# Nanobody design against a bacterial acyl carrier protein

Target sequence: MPVTQQYIDEIREIVAEALEIEPEEMTETSSFVDDHDGDSLRAIEILARLEKRYGVEIPQSELPKMGNLRAVYDVVAERANWDS

Starting nanobody (both chains are numbered sequentially): QVQLQESGGGLVQAGGSLRLSCAASGRTSSIDTVGWFRQAPGKEREFVATVFLSSGGTVYADFVKGRFTLSRDNAKNMVYLQMNSLKPEDTAVYYCGAGKNYLTLNDPGRIDYWGQGTQVTVSS

Co-folded model of the target and the binder:
């Protein structure tokens, strides 16, 4: 399994738990707000769990970028300096 | 439908303070953010600060640099912007804006509800 896909799958599990959904309900592009009943509380929880899991700092000002799984991966990858 | 009513604007000397208030009414359970934006003559409306209604977390534009503080009173559906150390560059109409989701918090073009605005004038 490619390293990128491993990160996406790990993030999927974190996001799904915070949204209280099964990971299989989420696609890379499904909208947390529109498709999964997400709000700022869930998004802030996701952010905090990602910071802890990957040892990165993600300011809450980044939350407008974090509306689907792929976008979350992109934010974490940049903050963690993963190979883009 | 959500209605927003600003108050607290006025004329103040540079270095002074003002406190803006935004009262929200209507179907406020449908909104997730309430924030402040400002528009100087001939310029685009720009983000100042917002609060997440679900958590109380706040986000500020970089130019604020600690001079402004958001607070809220959920029982009264009120959001306040305490503005300290005011500069002539802060002169603008200040608008309260509310968003249905956090993704639009800093983008005036995607804000769902607006107040009528309140004028802030800072004299040198």
């Amino acid at each position: 399994m490619p390293v990128t896909q491993q990160y996406i799958d790990e993030i999927r599990e974190i996001v799904a738990e915070a949204l209280e959904i099964e990971p299989e309900e989420m696609t890379e592009t499904s909208s947390f707000v529109d498709d999964h009943d997400g709000d700022s509380l869930r998004a802030i929880e996701i952010l905090a769990r990602l910071e802890k899991r990957y040892g990165v700092e993600i300011p809450q000002s980044e939350l407008p970028k974090m509306g689907n799984l792929r976008a979350v991966y992109d934010v974490v990858a940049e903050r963690a300096n993963w190979d883009s | 439908q959500v209605q927003l009513q600003e108050s607290g604007g006025g004329l103040v000397q540079a270095g002074g303070s003002l406190r803006l208030s935004c009262a929200a009414s209507g179907r406020t359970s449908s909104i997730d953010t309430v924030g402040w934006f400002r528009q100087a003559p001939g310029k685009e409306r720009e983000f100042v600060a917002t609060v997440f209604l679900s958590s109380g977390g706040t986000v500020y534009a970089d130019f604020v640099k600690g001079r402004f503080t958001l607070s809220r009173d959920n029982a009264k559906n009120m959001v306040y912007l305490q503005m300290n150390s005011l500069k002539p560059e802060d002169t603008a109409v200040y608008y309260c804006g509310a968003g249905k989701n956090y993704l639009t918090l800093n983008d005036p073009g995607r804000i769902d509800y607006w107040g009528q605005g309140t004028q802030v004038t800072v004299s040198s």

All structures and effects on binding described here are computed predictions, not laboratory measurements.

## CDR2 beside target Q60 and S61

Step 1 makes the change V59->L in CDR2, and predicted binding is greatly reduced. In the starting design, the first incumbent, binder V59 rests against target Q60 and S61. With leucine, the model finds no reliable placement for the nanobody. The longer side chain may fit poorly against this helical surface.

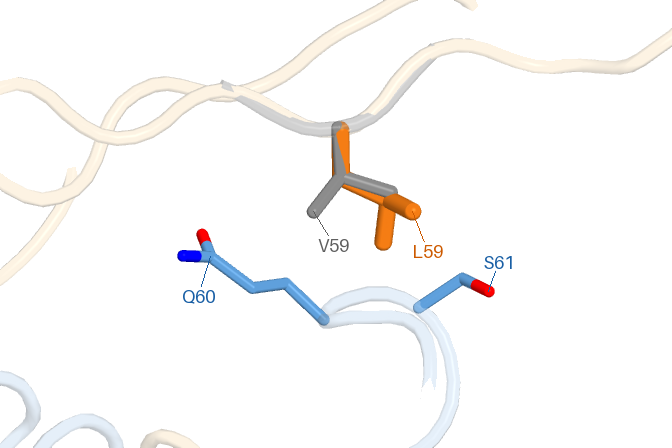
V59->L overlaid on the incumbent's pose beside target Q60 and S61, with the old side chain gray, the new one orange and target residues blue. These views use one predicted model apiece and draw its polar contacts as dashes; the text follows the consensus of the predictions, so the two can differ.

## CDR3 and the neighbouring loops

Step 2 combines Y102->L and L103->W in CDR3 and ranks about level with the incumbent, which stays. Binder Y102 originally touches target V33, D39, S40, A43 and L63 and hydrogen-bonds to the M66 backbone, while binder L103 lies against target V33, P64 and G67.

In the variant's shifted pose, the tryptophan takes over the M66 bond and nestles among target F32, V33, G38, D39, R42, A43, I46 and L63. The new leucine meets target S40, I44 and L63. Binder N101 and R110 gain polar links, but binder D32 and F52 lose contacts, so gains and losses may cancel.

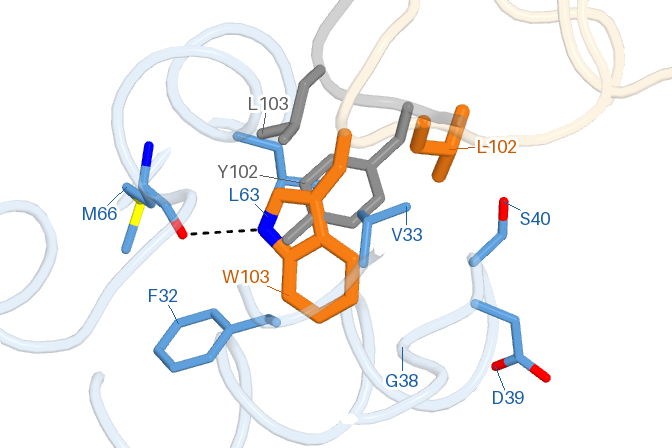
Y102->L and L103->W with target F32, V33, G38, D39, S40, L63 and M66.

Step 3, with T58->A in CDR2 and L103->V, is a much poorer predicted binder. Binder T58 only grazes target Q60 in the incumbent, and the variant has no dependable pose. Valine may be too short to replace leucine against target V33 and P64, although the alanine could also contribute.

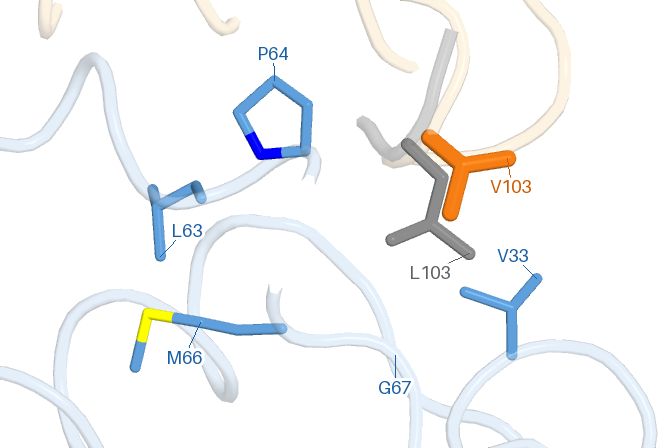
L103->V overlaid on the incumbent's pose near target V33, L63, P64, M66 and G67.

In step 4, D32->N in CDR1 accompanies Y102->L, and the design ranks far lower. Binder D32 hydrogen-bonds to both the side chain and backbone of target S40, and neutral asparagine may be a weaker acceptor. Leucine cannot make the tyrosine's bond to target M66, and this time no tryptophan compensates. The complex is too uncertain to separate these possibilities.

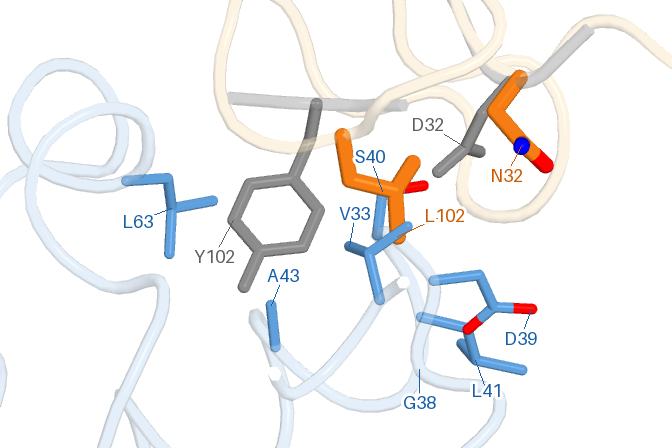
D32->N and Y102->L overlaid on the incumbent's pose around target V33, D39, S40 and L63.

Step 5 introduces Y102->N and L103->M and is predicted to bind far more weakly. No trustworthy pose emerges. Asparagine lacks the ring that covers target V33, A43 and L63, and flexible methionine may be unable to make up for that lost surface.

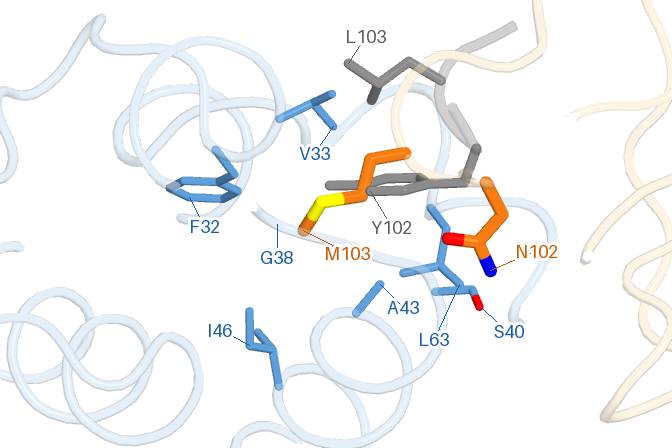
Y102->N and L103->M near target F32, V33, S40, A43 and L63.

Step 6 pairs Y102->F with N106->Y, also in CDR3, and ranks much worse. Phenylalanine keeps the ring but drops the hydroxyl that presumably bonds to the target M66 backbone. Binder N106, which only brushes target P64, becomes considerably bulkier. Either change could explain why the model cannot settle on a complex.

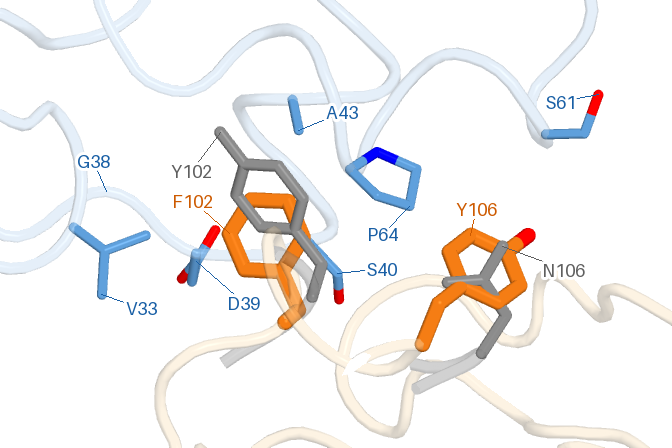
Y102->F and N106->Y near target V33, S40, A43, S61 and P64.

With S54->T in CDR2 and L103->Q, step 7 has sharply reduced predicted binding. Binder S54 hydrogen-bonds to target S40, and threonine's extra methyl group could disturb that geometry. Glutamine puts a polar amide where leucine meets the nonpolar target V33 and P64. Both explanations are tentative because the pose is unresolved.

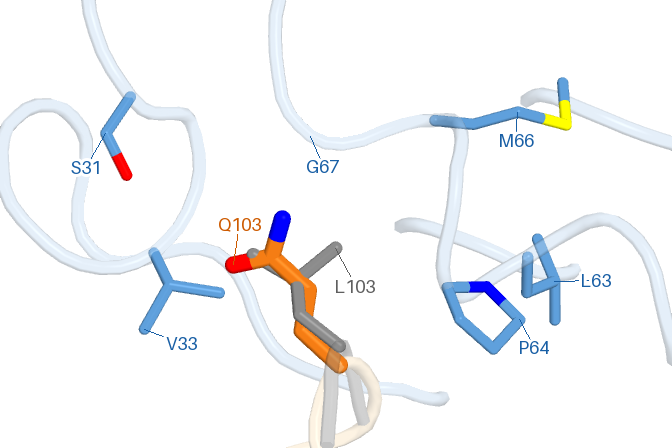
L103->Q near target V33, L63, P64, M66 and G67.

## CDR3 around target V33 and G38

Step 8 makes L103->W and N106->D. Predicted binding is improved, and this design becomes the incumbent. Where leucine touched target V33, P64 and G67, the broad indole now sits among target F32, V33, G38, D39, R42, A43 and I46. It also hydrogen-bonds to the target M66 backbone, presumably through its ring NH. Binder D106, like the asparagine before it, only skims target P64.

The pose shifts as in step 2, but the tyrosine is retained, and its backbone now bonds to target S40. Binder N101 gains a hydrogen bond to the target G38 backbone, and binder S55 gains one to target Q60. In exchange, binder D32 loses its bond to the target S40 backbone, and binder F52 leaves target S40 and I44. The contacts point to the tryptophan, though this step does not isolate it.

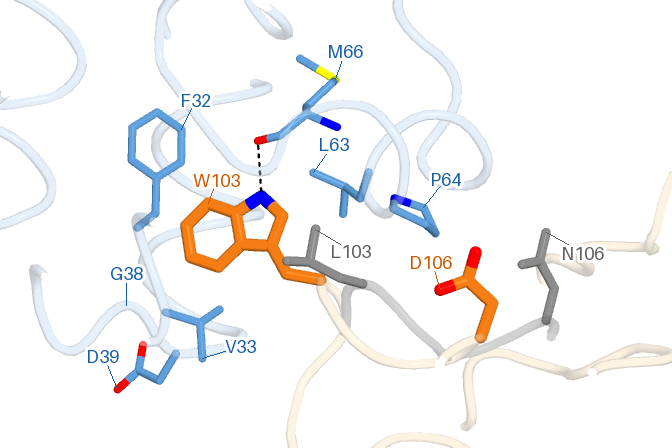
L103->W and N106->D with target F32, V33, G38, D39, L63, P64 and M66.

Step 9 changes only N101->Q, and the design ranks far lower. Glutamine still hydrogen-bonds to the target G38 backbone, so the contacts do not explain the drop. Its extra methylene might strain the loop or cost more to hold in place.

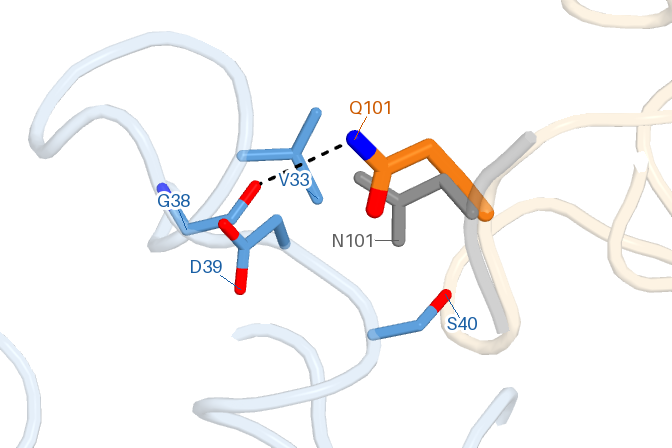
N101->Q beside target V33, G38, D39 and S40.

Step 10, carrying N101->W and Y102->E, is predicted to bind much more weakly and has no credible docking arrangement. A bulky ring replaces the small amide that bonds to target G38. Glutamate replaces a tyrosine now lying against target S40, I44 and L63, and a negative charge is probably unwelcome on this largely nonpolar patch.

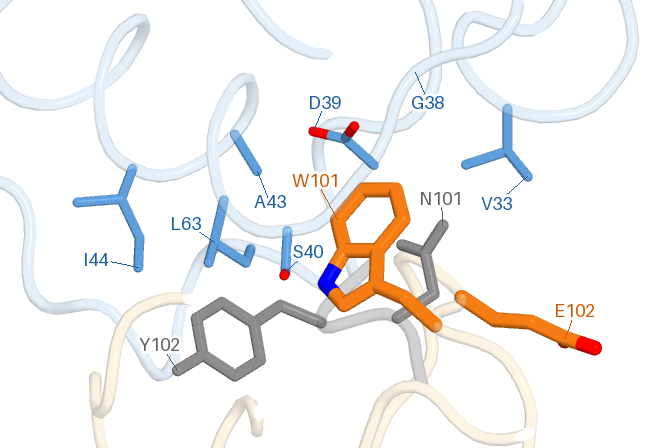
N101->W and Y102->E near target G38, D39, S40, I44 and L63.

For step 11 the changes are F52->V in CDR2 and W103->F, and the result is a far poorer predicted binder. Valine shortens the side chain that contacts target Q60. Phenylalanine offers less surface than tryptophan and has no NH to donate to target M66. The model leaves the pose undetermined, and either loss may be responsible.

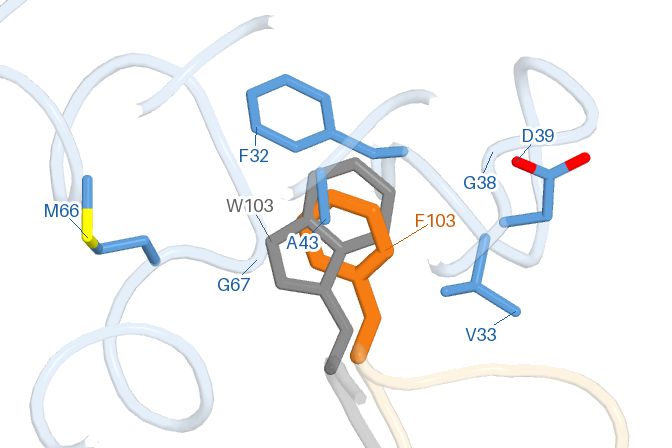
W103->F near target F32, V33, G38, A43 and M66.

## The CDR2 edge and the CDR3 tip

Step 12 makes the single change G57->S in CDR2 and is predicted to bind more tightly, so it becomes the incumbent. Glycine has no stable contact with the target, whereas serine hydrogen-bonds to target Q60. Binder F52 also regains contact with target L63. A small hydroxyl seems well suited to this polar edge, and serine may also steady the loop.

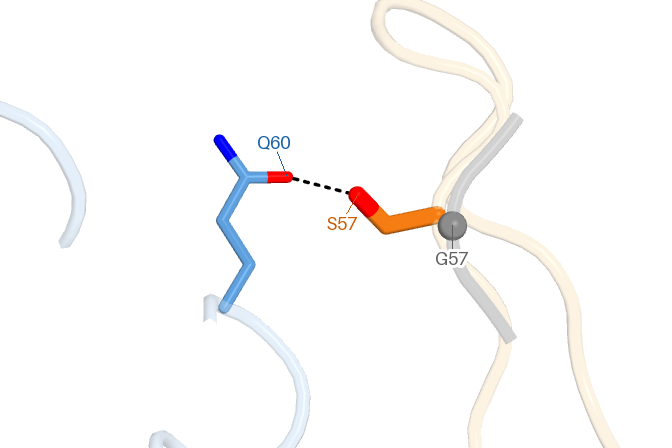
G57->S beside target Q60.

Step 13 applies S57->R and Y102->H and ranks far worse. Arginine puts a long, charged chain in place of the serine bonded to target Q60. Histidine offers target I44 and L63 a smaller, more polar ring than tyrosine. Both are plausible mismatches, but the predicted complex is too unreliable to judge between them.

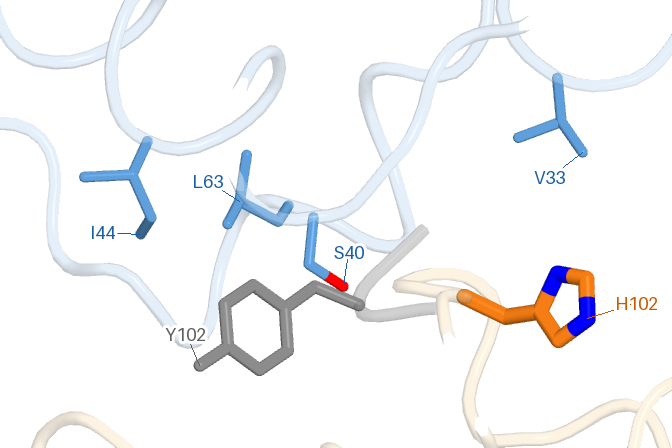
Y102->H overlaid on the incumbent's pose near target V33, S40, I44 and L63.

Step 14 restores the starting residue with W103->L, and predicted binding is strongly reduced. Leucine reaches only target V33 and P64, giving up the pocket and the M66 bond. The pose shifts, and binder D32 and F52 recover their earlier contacts with target S40. However, the hydrogen bonds from binder S55, N101 and Y102 disappear. This single change supports the tryptophan as the anchor of the arrangement adopted in step 8.

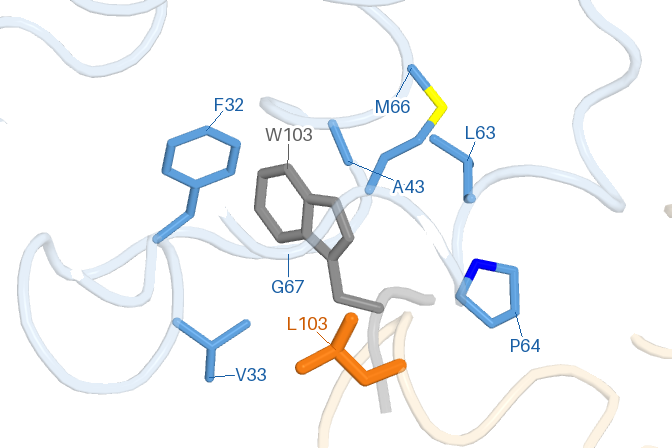
W103->L with target F32, V33, A43, L63, P64, M66 and G67.

In step 15, N101->L and Y102->N together rank much lower, and no convincing pose is found. Leucine's side chain cannot hydrogen-bond to target G38, and asparagine offers little nonpolar surface to target I44 and L63. The pair reverses the polar and nonpolar pattern that these neighbouring sites appear to prefer.

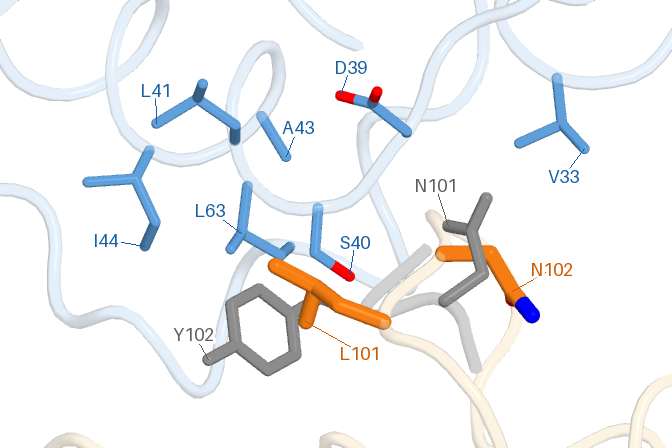
N101->L and Y102->N overlaid on the incumbent's pose near target D39, S40, I44 and L63.

## The rim near target D34, Q60 and P64

Step 16 brings L105->A and R110->K into CDR3. The design ranks higher and takes over as the incumbent. Alanine gives up leucine's contact with target P64, while lysine preserves the salt bridge that arginine makes with target D34. New contacts appear elsewhere: binder F52 reaches target P64, binder N101 meets target D39, and binder W103 extends to target L19. Trimming the leucine may let the loops settle closer, but neither change is tested alone.

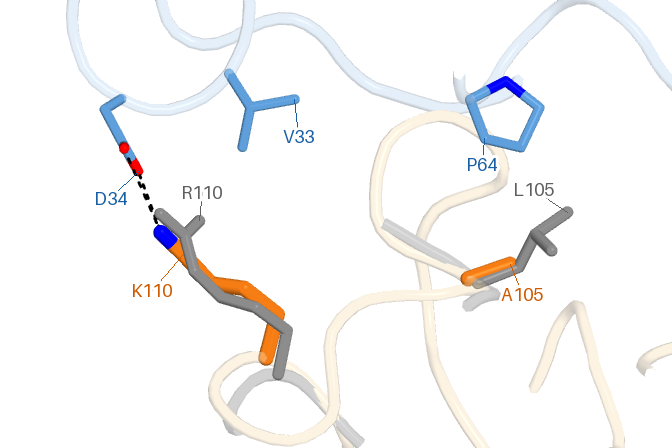
L105->A and R110->K with target V33, D34 and P64.

Step 17 tests S57->K, and predicted binding is greatly reduced. Binder S57 touches target Q60 only lightly in this incumbent, as does the lysine, while binder W103 loses contact with target L19. These modest differences do not fully explain the drop. Together with step 13, it suggests that long, positively charged side chains suit this position poorly.

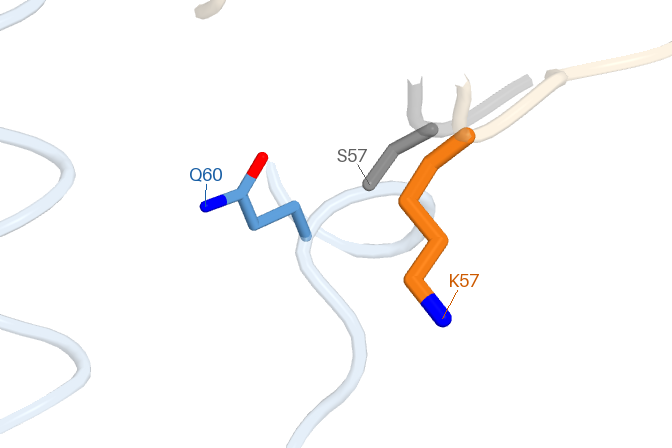
S57->K beside target Q60.

## The assembled interface

The best design overall comes from step 16 and carries G57->S, L103->W, L105->A, N106->D and R110->K. It ranks far higher than the starting nanobody, and its interface is modelled with confidence.

Final nanobody: QVQLQESGGGLVQAGGSLRLSCAASGRTSSIDTVGWFRQAPGKEREFVATVFLSSGSTVYADFVKGRFTLSRDNAKNMVYLQMNSLKPEDTAVYYCGAGKNYWTADDPGKIDYWGQGTQVTVSS

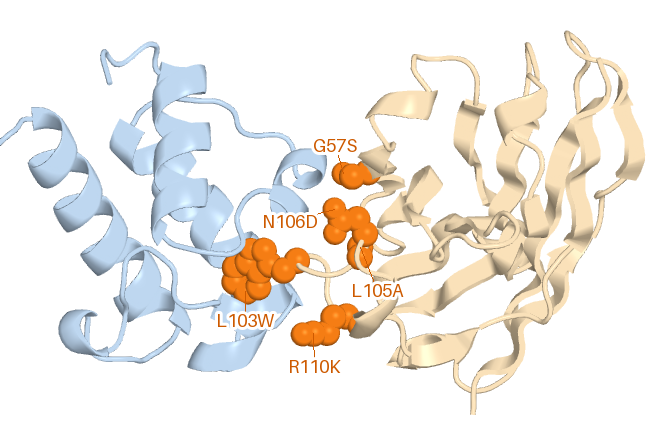
The whole final complex, with the target pale blue, the binder pale orange and side chains that differ from the start as orange spheres.

The predictions favor a tryptophan at binder position 103, filling the pocket formed by target L19, F32, V33, A43, I46, L63 and their neighbours while bonding to the M66 backbone. Next to it, they favor a large, mostly nonpolar residue such as Y102 against target I44 and L63, and the short amide of N101 at target G38.

Around this core, binder F52 and the compact V59 cover the target helix from Q60 to P64. Binder D32 bonds to target S40, binder S55 bonds to target Q60, and a positive charge at binder position 110 pairs with target D34. Small residues at binder positions 57 and 105 accompany improved predicted binding, though the evidence for 105 comes from a paired change.

The clearest changes to avoid, each predicted to weaken binding on its own, are W103->L, N101->Q, V59->L and S57->K. Small polar or charged replacements for binder Y102 are also disfavored, although they appear only alongside other changes.